Engineer: The target is a DUF2147 domain-containing protein, or one domain of it: MKKYLLLILFSFYSVHSFASDKLHGSVWKTIDDATNQPRALVRFNQDKNGNLSANIEKILVPSEANKCTMCEGTYKNKSLVGLTIVKNLKSVGQNKYDKGSILDPQSDKTYRFSLTVSPDGEKLTARGYIGISAIGRNQTWYRVK

The starting design is a 63-residue minibinder: SEEEERKELIELLEGLLEEMNREYESMKKKDPEKAEKVMNGEFGFFGAIYKDLKKYLKKLRAQ

Computed backbone of the complex, before any changes:
């Protein structure tokens, strides 16, 4: 009984202990391209299927700018802390992620989303785009954690 | 053909632009001051993508 219990735990541990993606648990400072000012801290999380998401952990701008006055539903005129803005992002190569979506809470619009992490791991280039990838915009986010 | 593919792309992009125009008008009704900031690129991606879409569409139409 104990011998088989130990083997079961070892097998279960091996299945659940494979390495997480390098984005999992990381925290990034987003920059507003128009003003070049910090906007938010976002945290990436990996689910059991390996897909990445990101939620707003902290708002760095004045409280009025942090509300979704244009949103519909429960988030209208409320703080954006805790909101998931990146969904279904997939690793597609070394330091490369694609096939996700990003919500812009200020316009309530969702874009296709990709990103590339710099070789030193201190920056990422986030790209929101529509239709074809040629119609989009890059932002640089800076690692905090 | 190449011309037919270009015309189809133009129609697709014109549809996306029309949708963004409707979204912008809706934003203006809700909060006109914030809508202008969004279009000018002060918040998120909308303004920058809108400008890029118009530019790309202008190039395709000029061919």
């Amino acid at each position: 009984m104990k011998k088989y219990l130990l083997l079961i735990l070892f097998s279960f541990y091996s299945v659940h202990s494979f390495a997480s993606d390098k984005l999992h648990g990381s925290v990034w400072k987003t920059i507003d391209d128009a003003t070049n000012q910090p906007r938010a801290l976002v945290r990436f999380n990996q689910d059991k299927n390996g897909n990445l998401s990101a939620n707003i952990e902290k708002i760095l701008v004045p409280s009025e700018a942090n509300k979704c006055t244009m949103c519909e539903g429960t988030y209208k005129n409320k703080s954006l802390v805790g909101l998931t803005i990146v969904k279904n992002l997939k690793s597609v190569g070394q330091n490369k992620y694609d096939k996700g979506s990003i919500l812009d809470p200020q316009s309530d619009k969702t874009y296709r989303f990709s990103l590339t992490v710099s070789p030193d791991g201190e920056k990422l280039t986030a790209r929101g785009y529509i239709g074809i990838s040629a119609i989009g915009r890059n932002q640089t986010w800076y690692r905090v954690k | 053909s190449e011309e037919e593919e270009r015309k189809e792309l133009i129609e697709l992009l014109e549809g996306l632009l029309e949708e963004m125009n409707r979204e912008y008008e809706s934003m203006k009704k809700k909060d006109p001051e914030k809508a202008e900031k969004v279009m000018n690129g002060e918040f998120g991606f909308f303004g920058a993508i809108y400008k890029d879409l118009k530019k790309y569409l202008k190039k395709l139409r000029a061919q």

How does it sit?

Analyst: All structures and binding outcomes here are computed, not measured. The binder has three helices. On helix 3, Phe45, Ile49, Leu53 and Tyr56 cover a largely hydrophobic target surface that includes Tyr111, Ile130, Ile132 and Ile135. On helix 1, Glu23 pairs with target Lys109, while Met27 and Lys30 meet the target loop carrying Met70.

Engineer: Binder Ala35, in helix 2, just grazes target Met70. What does Ala35Met do?

Analyst: It is predicted to diminish binding, so the starting design remains the incumbent, the best so far. The variant cannot be placed reliably on the target. There may be too little room for a longer side chain.

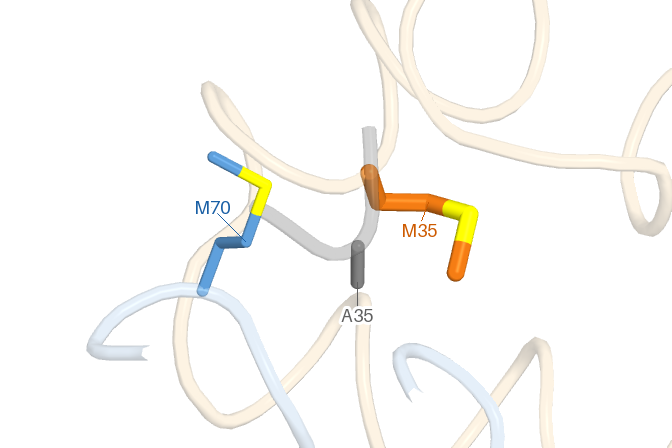
Ala35Met beside target Met70, with the old side chain gray, the new one orange and the target blue. In every panel, a dashed line is a polar contact in that particular model; a bond that most other predictions lack is treated as absent in the text.

Engineer: Binder Leu16, in helix 1, rests against target Ile130. How about Leu16Glu?

Analyst: This variant is predicted to bind more tightly and becomes the incumbent, so Glu16 is carried forward. Glutamate still rests against Ile130, and that contact alone does not explain the gain. Perhaps its methylene groups preserve the packing while its charged tip suits a partly exposed site.

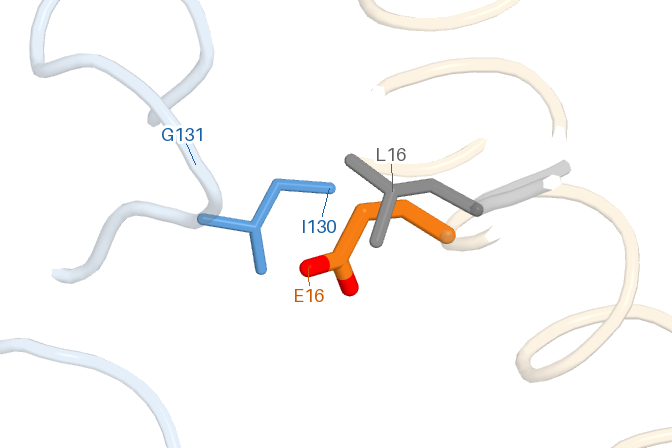
Leu16Glu with target Ile130 and Gly131.

Engineer: And Glu19Pro, where the binder's helix 1 brushes target Lys109?

Analyst: Predicted binding is greatly diminished, and no dependable bound arrangement emerges. Proline lacks the backbone amide hydrogen that a helix needs, so it probably distorts helix 1.

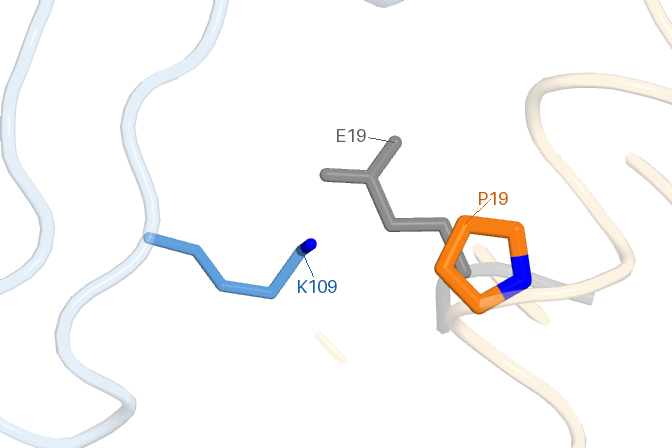
Glu19Pro with target Lys109.

Engineer: Binder Leu9, in helix 1, lies against target Ile132. What happens with Leu9Arg?

Analyst: It is predicted to bind more weakly than the incumbent. Arginine only skims Ile132. Binder Met27 leaves target Met70 and Ser107 for Glu72, and new contacts form at binder Glu42 and Phe43. A charged group is likely a poor partner for isoleucine.

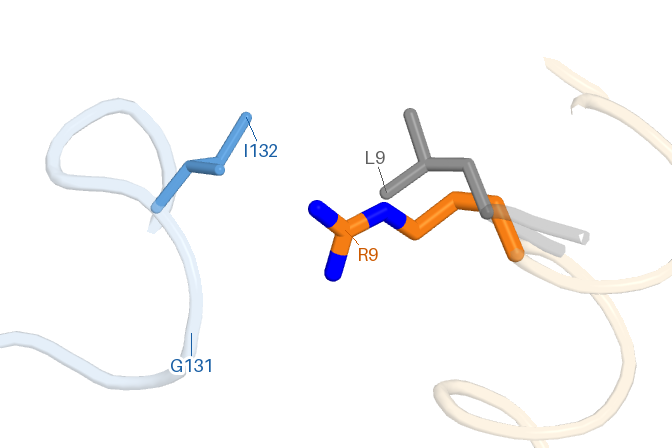
Leu9Arg with target Gly131 and Ile132.

Engineer: Binder Asp31, in the loop after helix 1, touches target Met70. What about Asp31Ser?

Analyst: The substitution is predicted to diminish binding. Serine makes only marginal contact with target Glu72. Binder Met27 and Lys30 lose their hold on Met70, though Phe43 now reaches it. Aspartate may help position this turn against the target loop.

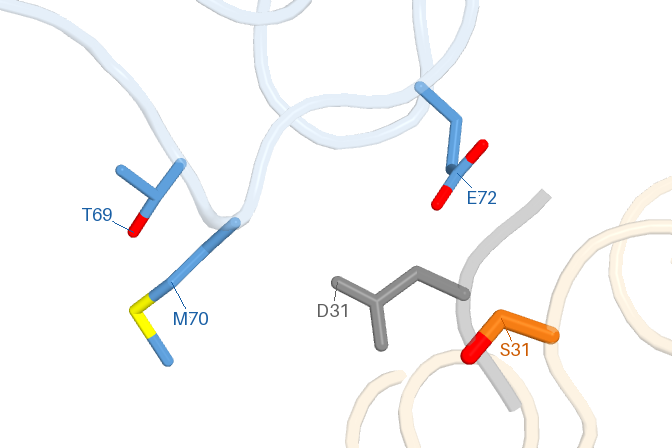
Asp31Ser with target Thr69, Met70 and Glu72.

Engineer: Returning to the binder leucine against target Ile132, how does Leu9Val fare?

Analyst: This variant is predicted to bind more weakly. Valine makes no consistent target contact, and binder Met27 and Lys30 come off target Met70, despite new salt bridges elsewhere. Taken with the arginine result, this suggests that position 9 needs both hydrophobicity and reach.

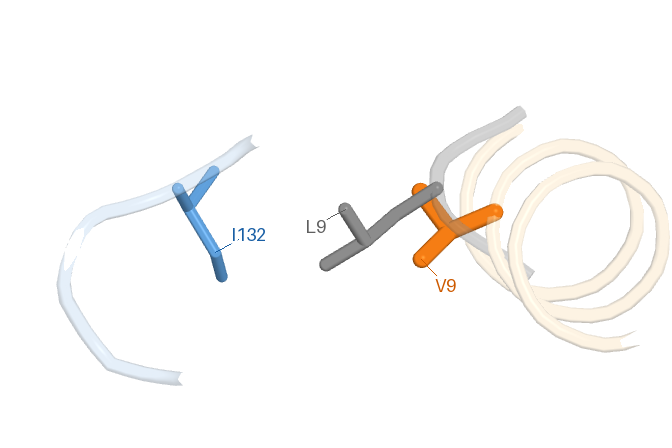
Leu9Val with target Ile132.

Engineer: Binder Lys30, ending helix 1, lies along target Met70, hydrogen-bonds to its backbone and forms a salt bridge with Glu72. What does Lys30Arg do?

Analyst: It diminishes predicted binding. Arginine keeps the salt bridge but gives up both Met70 interactions, and binder Phe46 loses its backbone hydrogen bond to target Tyr111. The charge is the same, so the broader tip probably fits the loop less well.

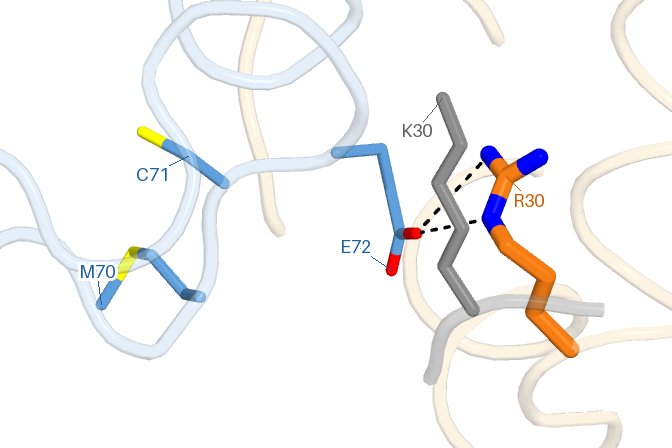
Lys30Arg with target Met70, Cys71 and Glu72.

Engineer: Binder Glu16 sits against target Ile130. What about Glu16Gln?

Analyst: The glutamine variant is predicted to bind more weakly. It still meets Ile130, but binder Leu9 loses target Ile132. Glutamine is about the same size as glutamate but neutral, which suggests that the charge contributes.

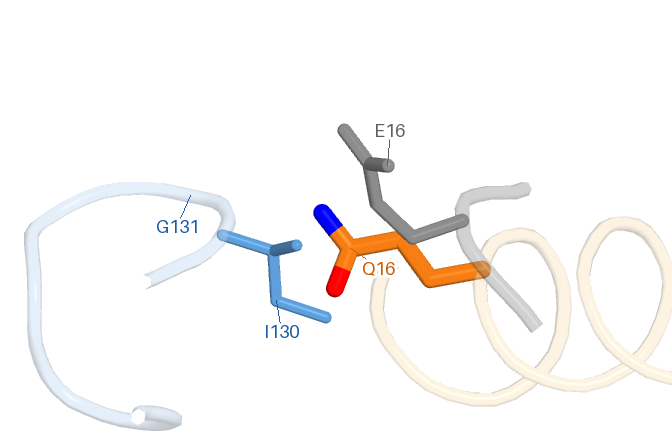
Glu16Gln with target Ile130 and Gly131.

Engineer: And Glu16Asp, at that same contact with target Ile130?

Analyst: That is also predicted to diminish binding. The Ile130 contact persists and binder Val38 gains target Gln106, but Leu9 again loses its partner. Aspartate keeps the charge on a shorter side chain, so length seems to matter too.

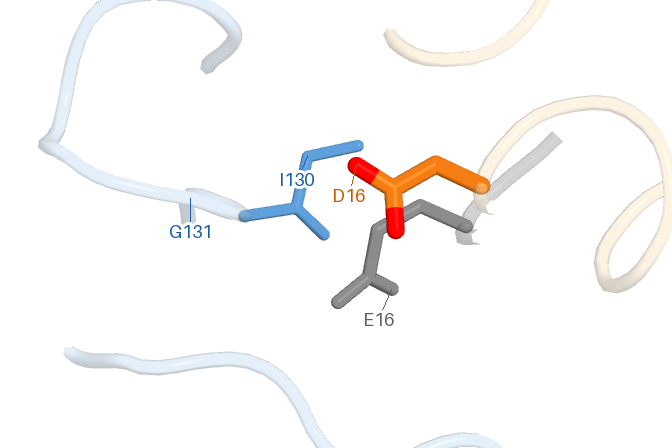
Glu16Asp with target Ile130 and Gly131.

Engineer: Binder Val38, in helix 2, is in glancing contact with target Met70 and Ser107. How does Val38Ile compare?

Analyst: Predicted binding is essentially unchanged, and the incumbent keeps valine. Isoleucine only brushes target Met70 and Gln106, so the extra carbon apparently finds little to do.

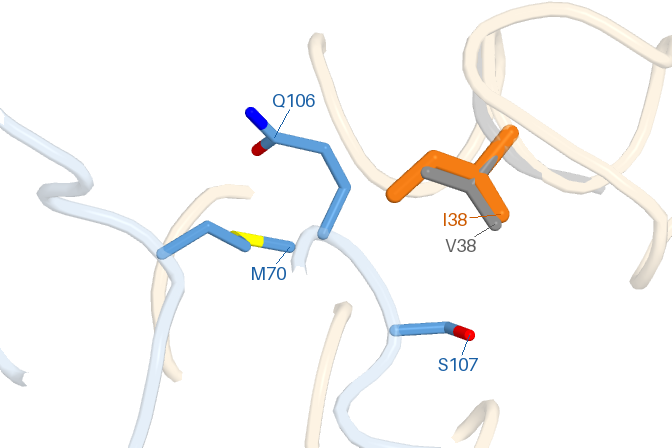
Val38Ile with target Met70, Gln106 and Ser107.

Engineer: Binder Leu53, in helix 3, nestles against target Ile130 and Ile135. What happens with Leu53Val?

Analyst: It is predicted to bind far more weakly, and its position on the target is uncertain. Valine is shorter and less suited to helices, so it may leave a gap in this hydrophobic patch.

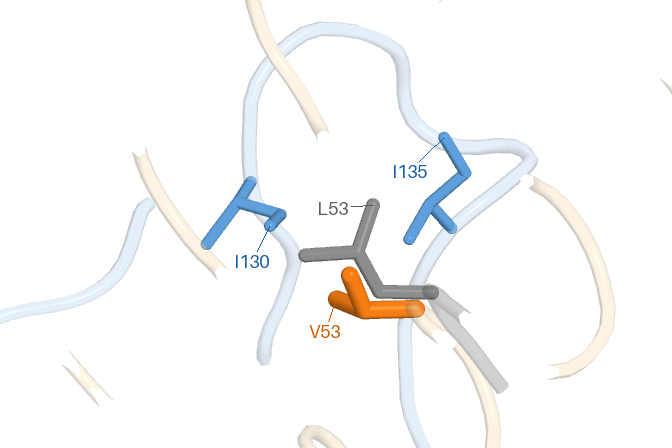
Leu53Val with target Ile130 and Ile135.

Engineer: What about Lys30Tyr, replacing the binder lysine that engages target Met70 and Glu72?

Analyst: It is predicted to bind about as tightly as the incumbent, which keeps lysine. Tyrosine loses the salt bridge and the backbone hydrogen bond, but stays against Met70 and hydrogen-bonds to target Lys76. Binder Asp52 also pairs with target Arg137. These gains may offset the losses, and keeping Met70 could be what separates tyrosine from arginine.

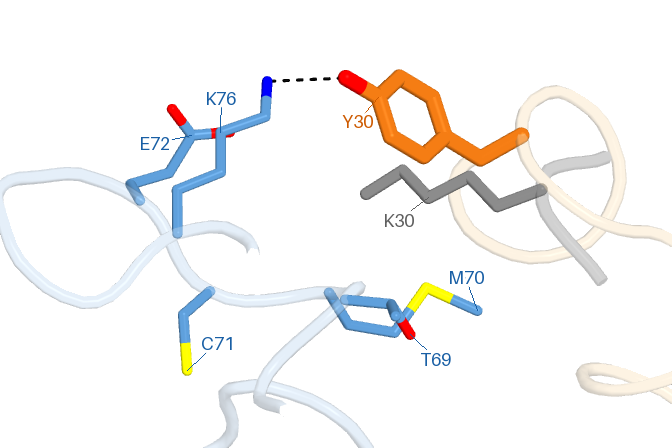
Lys30Tyr with target Met70, Glu72 and Lys76.

Engineer: And Leu53Trp, at the binder's contact with target Ile130 and Ile135?

Analyst: This sharply diminishes predicted binding, leaving no trustworthy placement. The bulky indole may crowd the patch. With valine faring poorly too, the site appears selective for size and shape.

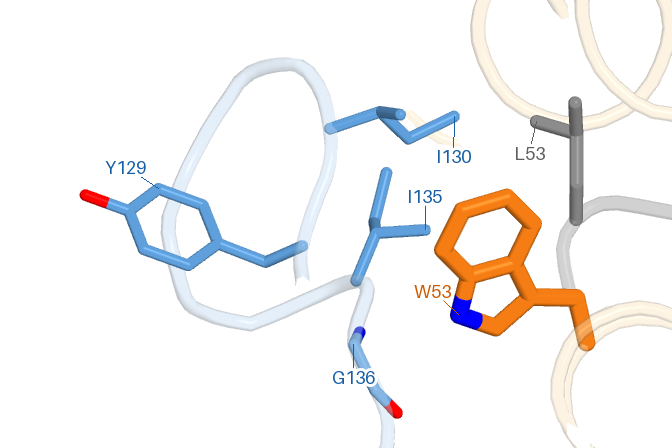
Leu53Trp with target Tyr129, Ile130, Ile135 and Gly136.

Engineer: Binder Glu42, in the loop before helix 3, touches target Ala34. What does Glu42Leu do?

Analyst: The variant is predicted to bind much more weakly and has no well-defined bound position. The modest Ala34 contact does not explain so large an effect. Possibly the loop needs a polar residue here to hold its shape.

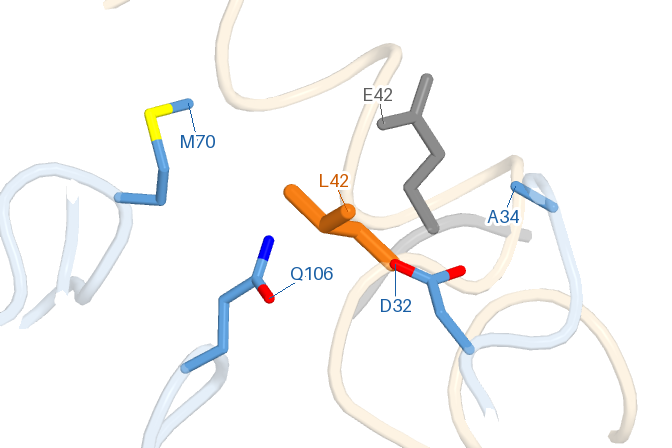
Glu42Leu with target Asp32, Ala34, Met70 and Gln106.

Engineer: Binder Phe45, in helix 3, sits among target Ile102, Tyr111, Gly128, Arg137 and Gln139, with a backbone hydrogen bond to Asp104. How about Phe45Asn?

Analyst: It is predicted to diminish binding severely, and the resulting complex is too uncertain to assign contacts. A small polar amide probably cannot fill the space that the aromatic ring occupies.

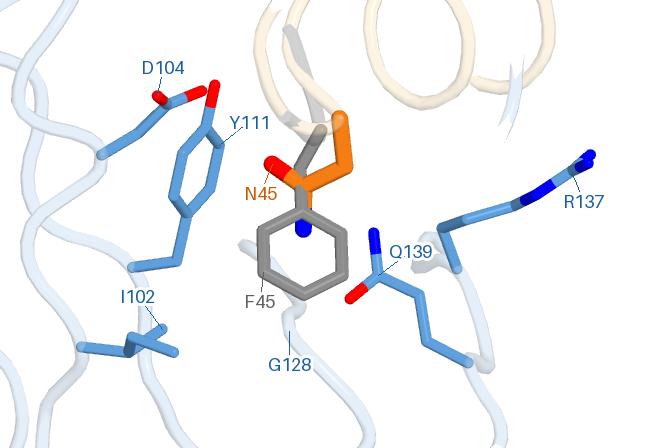
Phe45Asn, laid onto the incumbent's pose, with target Ile102, Asp104, Tyr111, Gly128, Arg137 and Gln139.

Engineer: What of Ala35Asp, where the binder's helix 2 grazes target Met70?

Analyst: This variant is predicted to bind far more weakly, with no reliable fit to the target. Since methionine also fares worse than alanine, the site may be cramped, and burying a charge there would add a further cost.

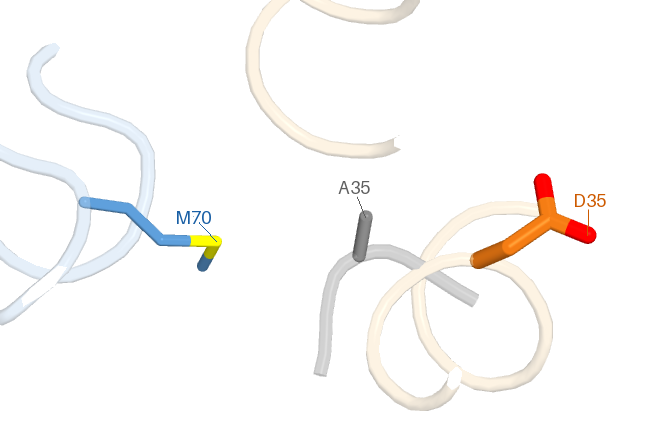
Ala35Asp, laid onto the incumbent's pose, with target Met70.

Engineer: Binder Met27, in helix 1, lies against target Met70 and Ser107. What does Met27Asn do?

Analyst: It is predicted to boost binding greatly, and the variant becomes the incumbent. Asparagine keeps both contacts and adds a hydrogen bond to the Ser107 backbone. Binder Lys30 and Asp52 gain salt bridges to target Asp108 and Arg137, respectively, and binder Lys34 settles against target Gln106. Binder Phe45, however, loses its contacts with target Asp104 and Tyr111. The shorter, polar side chain may anchor the helix where these charge pairs can form.

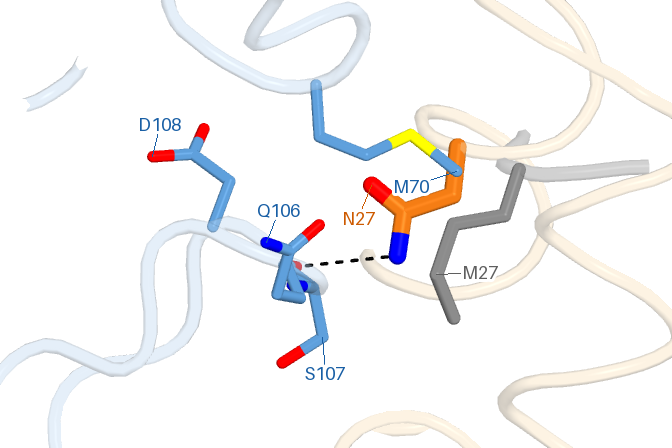
Met27Asn with target Met70, Gln106, Ser107 and Asp108.

Engineer: Which design ranks best overall?

Analyst: The one carrying Leu16Glu and Met27Asn. It is predicted to bind far more tightly than the start, with a confidently modelled interface. Its sequence is: SEEEERKELIELLEGELEEMNREYESNKKKDPEKAEKVMNGEFGFFGAIYKDLKKYLKKLRAQ

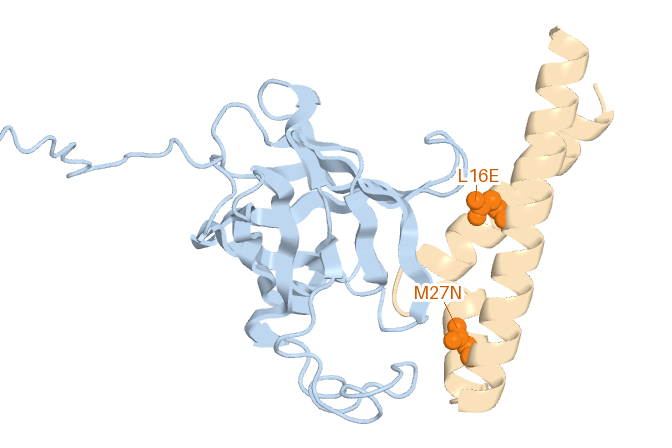
The whole final complex, with the target pale blue, the binder pale orange and the Leu16Glu and Met27Asn side chains as orange spheres.

Engineer: So what does this target want from a binder?

Analyst: The predictions favor a closely fitted hydrophobic center. Binder Phe45 lies against target Arg137 and Gln139, Leu53 against Ile130 and Ile135, and Leu9 against Ile132. Binder Phe46, Ile49 and Tyr56 add to that surface, though no variant tests them.

Around the center, they favor polar side chains of particular lengths: glutamate at binder position 16 and asparagine at 27, where it can bond to the target backbone. Position 30 does best with lysine or tyrosine, both of which keep contact with target Met70. The binder's loops are best left with Asp31 and Glu42, position 35 favors alanine, and position 38 accepts valine or isoleucine.

The predictions argue against proline within helix 1, a smaller or much bulkier residue at 53, a small polar one at 45, bulk or charge at 35, and a short or charged side chain at 9.